User: A phenylalanine in a loop, beside strands rich in methionine, stands out at this site on an RNA methyltransferase from Alphaproteobacteria.

The target sequence is: MAYQEQLADRLRIALDPALPLEERRMFGGLIFLFAGRMLCGTSGEDFMFRVGAARMEEALRQTGARPVQLGDRAPMSGFVWVQGSAVAGDAIDRWLHWCLENQRGLEPAQKRAP

The starting 70-residue minibinder is: SKIKKKIIKIFKKAIDKLEEYDPDDPEIDFEFLMGIKRIAEEFDLDEEEKETLDFLVDAFEEAKERKKKR

Here is the predicted structure of the unmutated complex.
């Protein structure tokens, strides 16, 4: 199985259903798109979070986090893998908060806080 | 050799998505990387398979750069 349904469910539950989200299955996993752009996902036993370049250093200091990269090649800027077992309880909310902050910086038509 | 065929298949899928998507959108990178991650986790890659992977990663990155020039 390309991803664990439990990890996908944790993302689904933590994400606000009012957001313009789309799930897309890929050979290696599942991703969530926010308004057509990648937000987060899961593959194997890991989450993937698009936290953006500004948060990258802080994200990589978290337990279980590592860059998205192949071997010694340059990492994909702004993307991290995090072991699902290392994201305890409500920690997923902080990860998703970082993802959503990054998405606001990417979009031409930005969402406004109520 | 079976593993090599799987790696090539993942590469072809990622190239196909490159035609559909903005080359600056990392979804196509992730299609490729998620597929490779799954292969690497399921199989011990031998030296030839790793060389194939490296070659295809380079080819994928070159294809993205060419698409950006449009």
């Amino acid at each position: 199985m390309a991803y664990q349904e439990q990890l996908a469910d944790r993302l689904r539950i933590a994400l606000d259903p009012a957001l313009p989200l789309e799930e897309r299955r890929m050979f290696g996993g599942l991703i969530f798109l926010f308004a057509g752009r990648m937000l987060c996902g899961t593959s194997g036993e890991d989450f993937m979070f698009r936290v953006g370049a500004a948060r990258m250093e802080e994200a990589l200091r978290q337990t279980g986090a590592r860059p998205v990269q192949l071997g010694d090649r340059a990492p994909m800027s702004g993307f991290v893998w995090v072991q699902g077992s290392a994201v305890a309880g409500d920690a997923i909310d902080r990860w998703l908060h970082w993802c959503l902050e990054n998405q606001r910086g990417l979009e031409p038509a930005q969402k406004r806080a109520p | 050799s079976k593993i090599k065929k799987k790696i090539i298949k993942i590469f072809k899928k990622a190239i196909d998505k490159l035609e559909e998507y903005d080359p600056d959108d990392p979804e196509i990178d992730f299609e490729f990387l998620m597929g490779i991650k799954r292969i690497a986790e399921e199989f011990d890659l031998d030296e030839e398979e790793k060389e194939t992977l490296d070659f295809l990663v380079d080819a994928f990155e070159e294809a993205k750069e060419r698409k950006k020039k449009r």

What does K13V, in the binder's first helix, do?

Reply: Predicted affinity is about the same, so K13 stays. All structures and effects here come from computation, not from experiment. Neither version has a reliable placement on the target, so there are no contacts to compare.

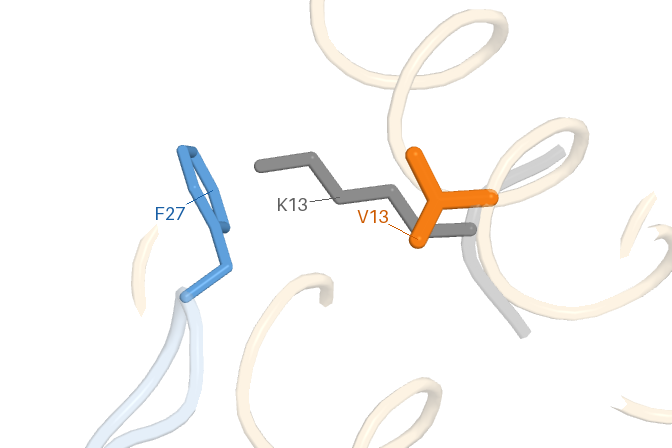
Binder mutation K13V near target F27, with the old side chain gray, the new one orange and target residues blue. Dashes in these pictures mark polar contacts in a single prediction; a bond that most other predictions lack is treated as absent in the text.

User: What about R38I, in the second helix?

Reply: The calculation disfavors it. A long, charged side chain becomes a branched hydrophobic one, but with both complexes uncertain, no contact explains the loss.

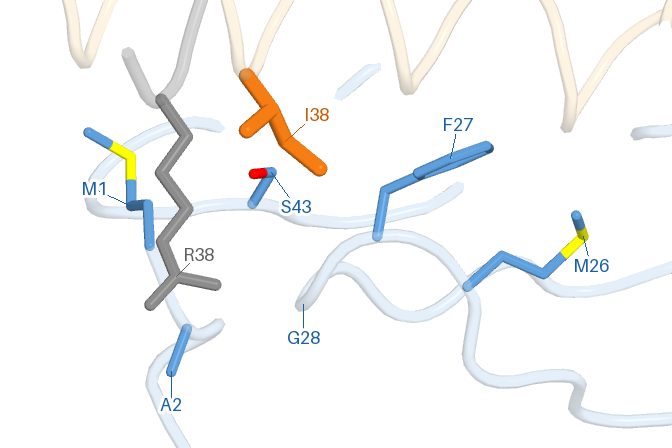
Binder mutation R38I with target A2, F27 and G28.

User: And M34L, a turn earlier?

Reply: Predicted affinity is lower, and the starting sequence remains the best design so far. Leucine is less flexible than methionine, though there is still no dependable structure to show whether that matters.

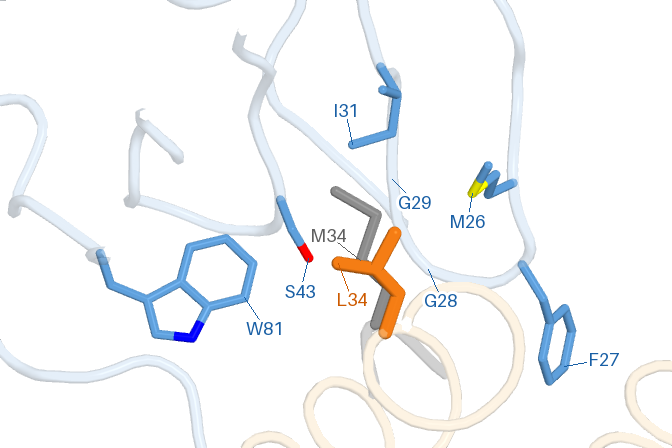
Binder mutation M34L with target M26, G29, I31 and W81.

User: How does I10F, in the first helix, fare?

Reply: The predicted effect is positive, making this the best design so far. With I10 the binder has no settled position; with F10 it does, and the new ring lies against target F27. Pairing two aromatic side chains plausibly helps anchor the helix to that loop.

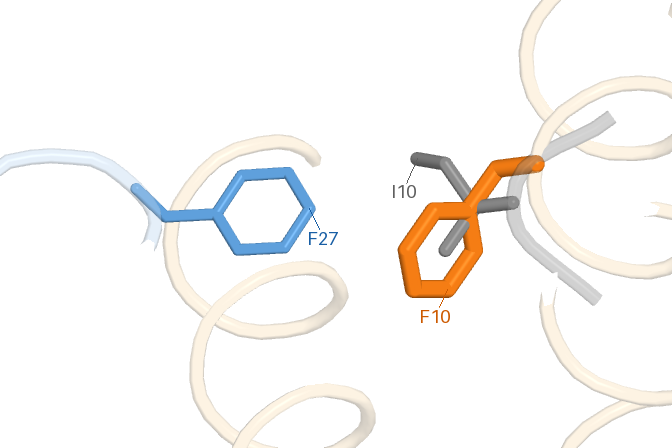
Binder mutation I10F beside target F27, with the old binder laid onto the new pose.

User: With F10 in place, what does D58Y do in the third helix?

Reply: Predicted affinity is far lower. Binder D58 forms a salt bridge with target R73, and with tyrosine the binding mode becomes uncertain. The negative charge probably matters, and D58 stays.

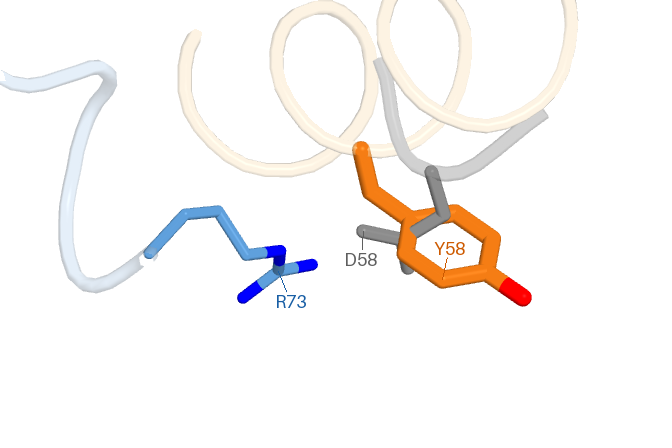
Binder mutation D58Y beside target R73.

User: What happens with F30K, in the second helix?

Reply: It is strongly disfavored by the calculation. Binder F30 nestles among target M26, I31, M38, M48, V68, M76 and W81, while the lysine variant cannot be placed reliably. Burying a charge in that hydrophobic patch is likely to be costly.

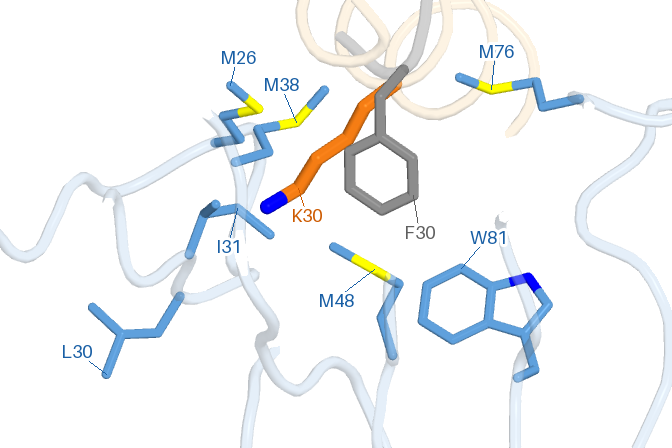
Binder mutation F30K laid onto the earlier design's pose, with target M38, M48, M76 and W81.

User: And E20L, in the first helix?

Reply: This step has a negative predicted effect. Binder E20 only grazes target R112, yet leucine leaves the complex ill-defined. So faint a contact does little to explain the result.

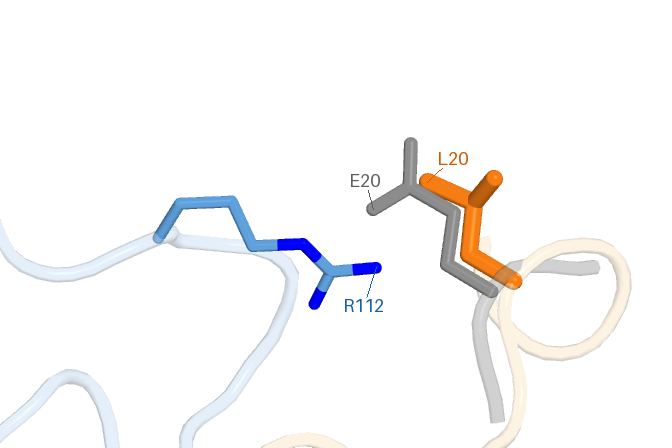
Binder mutation E20L near target R112.

User: What about E27D, in the second helix?

Reply: Predicted affinity is much lower. Binder E27 rests against target R24, M26 and M38 and forms a salt bridge with that arginine. Aspartate keeps the charge, but the binder loses its defined position, which suggests that glutamate's extra reach is needed.

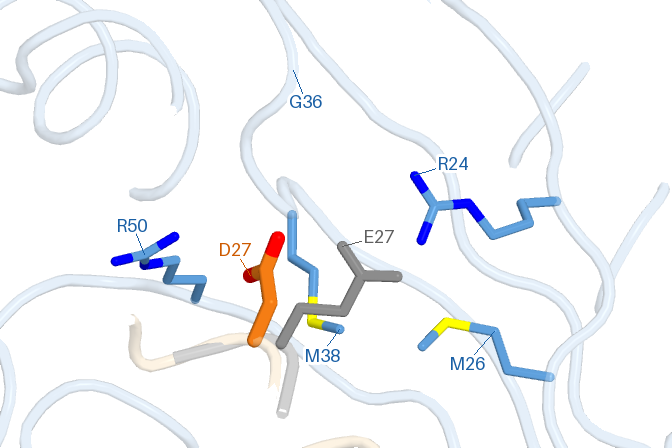
Binder mutation E27D with target R24, M26, M38 and R50.

User: How does F30Y compare with the best design so far?

Reply: The predicted effect is strongly negative, so F30 stays. One added hydroxyl replaces the ring's hydrophobic packing with an uncertain arrangement. As with lysine, the patch seems to reject a polar group.

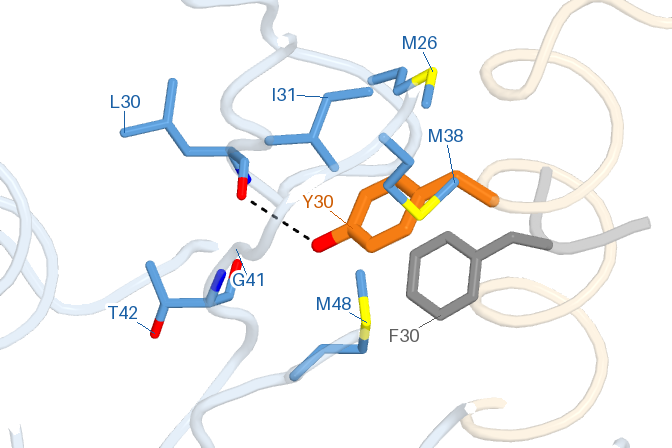
Binder mutation F30Y with target M26, I31, M38 and M48.

User: What does M34F do?

Reply: Predicted affinity hardly changes, and M34 is retained. The methionine touches target F27 and W81, whereas the ring meets G28, G29, I31, S43, M48 and W81. Contacts also shift elsewhere: binder F30, for example, trades target I31 for F79. Touching more residues need not mean a better fit.

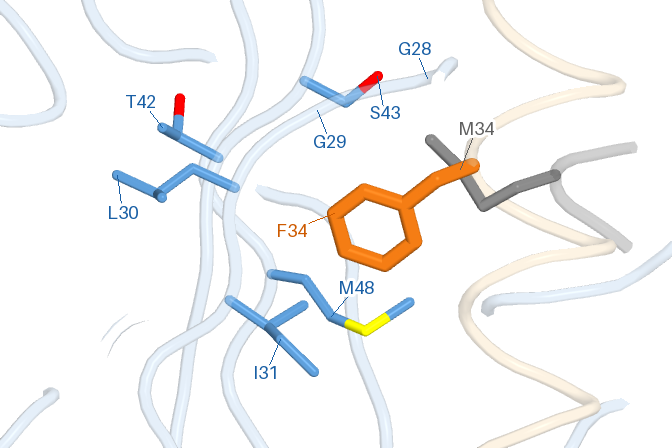
Binder mutation M34F with target G28, G29, I31, S43 and M48.

User: And D54L, in the third helix?

Reply: The calculation disfavors it heavily. Binder D54, like D58, pairs with the charge of target R73. Leucine cannot, which may be why this variant has no trustworthy placement.

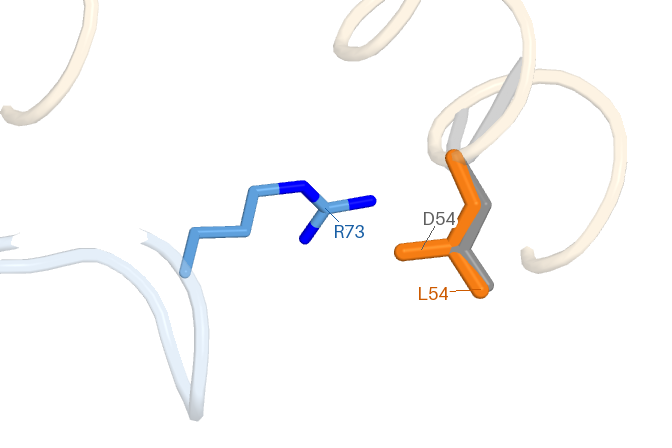
Binder mutation D54L laid onto the earlier design's pose, beside target R73.

User: What comes of L33R, in the second helix?

Reply: Predicted affinity is higher, and R33 joins F10 in the best design so far. Leucine lies against target V68, Q69 and L70. Arginine packs against V68, L70 and M76 and donates a hydrogen bond to the V68 backbone, so it appears to offer both a greasy stem and a useful polar tip. Binder E27 also exchanges its salt bridge to target R24 for one to R37 and bonds to the target M38 backbone, which may contribute.

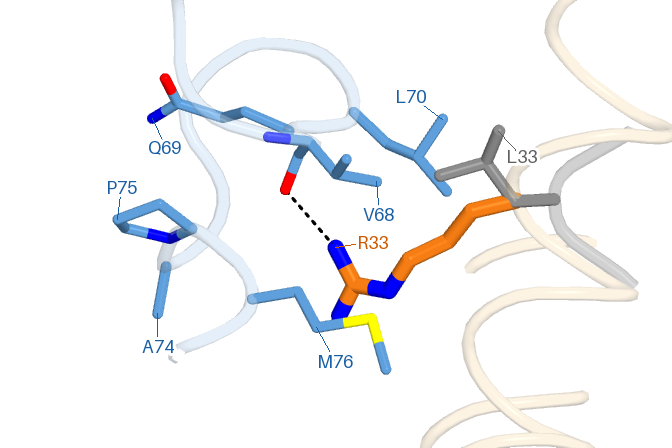
Binder mutation L33R with target V68, Q69, L70 and M76.

User: What about D24R, in a binder loop?

Reply: The predicted effect is neutral, so D24 is kept. The aspartate just brushes target R37, and the arginine finds no lasting partner. Binder E27 loses its packing against target R37, apparently at little cost.

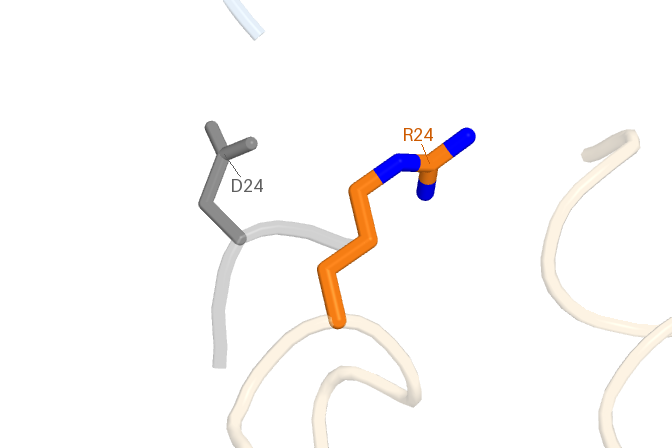
Binder mutation D24R, with no target residue close enough to be drawn.

User: How does R33E fare?

Reply: It lowers predicted affinity. Glutamate still lies along target V68, L70 and M76 and adds Q69, but it cannot donate arginine's hydrogen bond. Binder E27 also loses its salt bridges to target R37 and R50. These losses seem to outweigh new packing by binder F32 and K37.

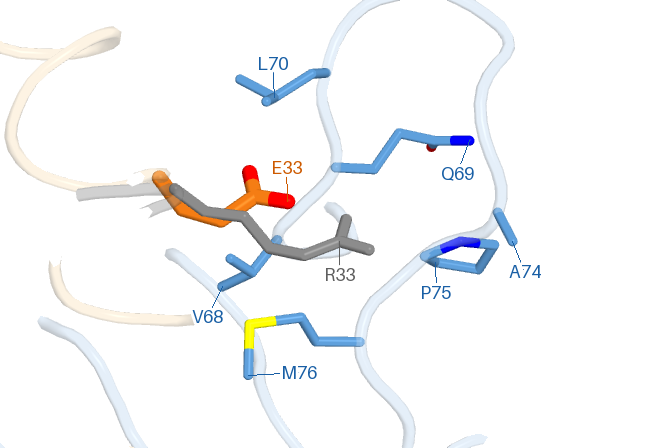
Binder mutation R33E with target V68, Q69, L70 and M76.

User: And R33W?

Reply: Predicted affinity is far lower. Arginine's packing and backbone bond give way to an unresolved binding mode. The rigid indole may be too bulky to follow the same path along the target.

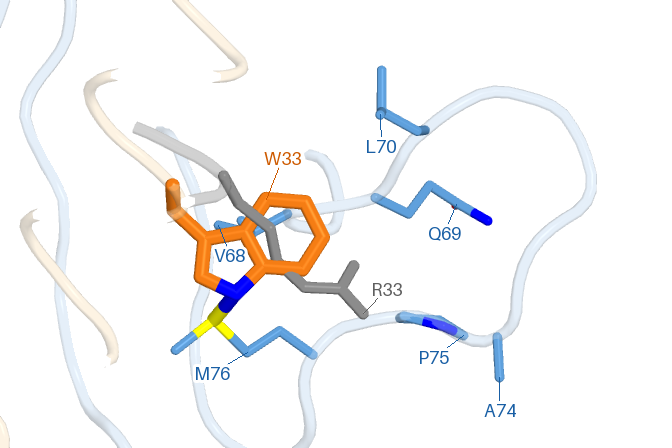
Binder mutation R33W with target V68, L70, A74 and M76.

User: What does R33P do?

Reply: The calculation strongly disfavors it, and R33 stays. The binder no longer docks in a defined way. Proline cannot reproduce the hydrogen bond to target V68, and it may also distort the second helix.

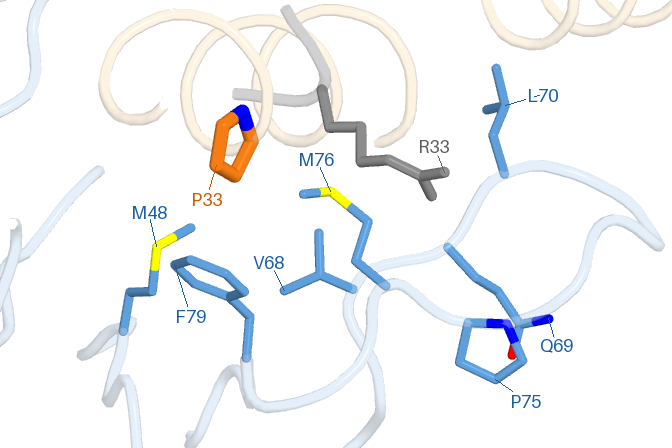
Binder mutation R33P with target V68, L70, M76 and F79.

User: What about M34Y?

Reply: This step has a large negative predicted effect. In the best design so far, binder M34 touches target M26, G29 and I31. Tyrosine keeps those, adds S43 and W81, and bonds to the T42 backbone, while binder R38 loses contact with target A2. The contacts do not readily explain the drop. Since phenylalanine is tolerated in an earlier design, accommodating the hydroxyl may cost more than its bond returns.

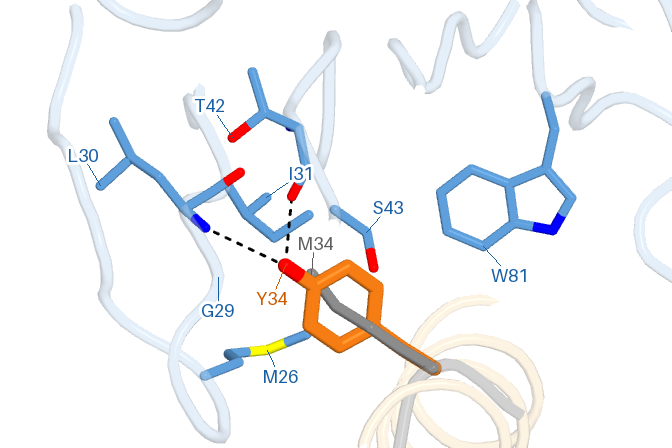
Binder mutation M34Y with target M26, I31, T42, S43 and W81.

User: And E61Y, in the third helix?

Reply: Predicted affinity is far higher, and the mutation is carried forward. Binder E61 has no consistent partner, whereas tyrosine lies against target L70 and R73, plausibly covering the leucine and the arginine's stem with its ring.

Elsewhere, binder F32 reaches target L70, binder R33 bonds to the target A74 backbone, and binder E20 forms a backbone-to-backbone hydrogen bond with target R112. Binder D54 gives up its bonds to target R73, and binder E31 leaves target F27. The gain may reflect this whole adjustment.

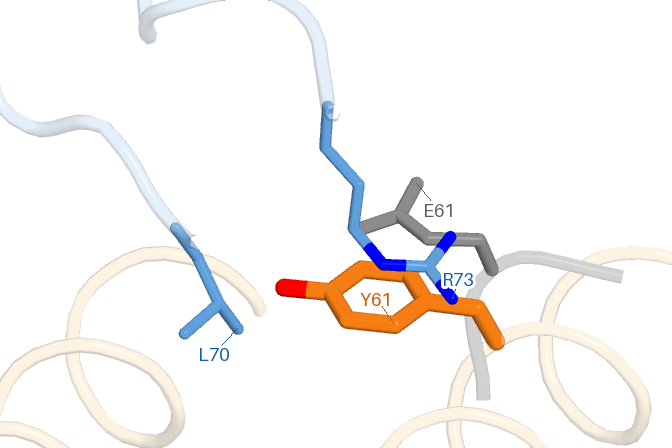
Binder mutation E61Y with target L70 and R73.

User: Which design is best overall?

Reply: The one carrying I10F, L33R and E61Y. Its predicted affinity is far higher than that of the start, and its interface is modelled with confidence.

Its sequence is: SKIKKKIIKFFKKAIDKLEEYDPDDPEIDFEFRMGIKRIAEEFDLDEEEKETLDFLVDAFYEAKERKKKR

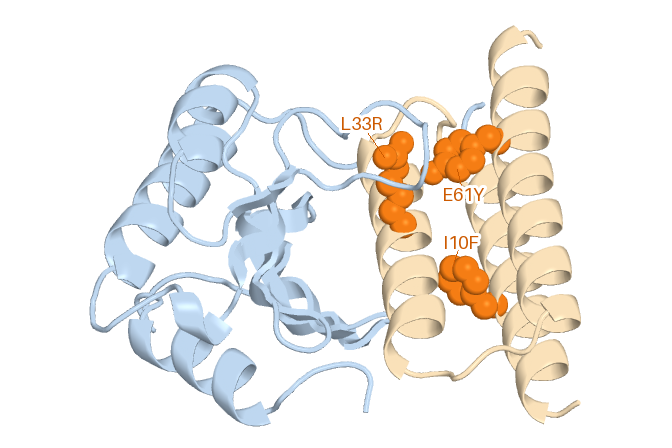
The whole final complex, with the target pale blue, the binder pale orange and the side chains that differ from the start as orange spheres.

User: What does this target want from a binder?

Reply: The predictions favor a helix laid across the target's hydrophobic strands, with phenylalanine at binder position 30 against target M38, M48 and W81, and methionine or phenylalanine at position 34. On the flanking helices they favor aromatic rings that meet the target's loops: binder F10 on target F27, and binder Y61 on target L70 and R73.

Around that core, they favor polar side chains with suitable charge and reach. Arginine at binder position 33 bonds to the target backbone, glutamate at 27 reaches target R37 and R50, and aspartate at 58 pairs with target R73. Binder D54 and E20 are both preferred to leucine, although the D54 salt bridge is absent from the final complex.

The calculation disfavors a charge or hydroxyl at binder position 30, tyrosine at 34, a shorter acid at 27, tyrosine at 58, and glutamate, tryptophan or proline in place of R33. Leucine at 34 and isoleucine at 38 are also disfavored, though that evidence comes only from the starting design, whose placement is uncertain.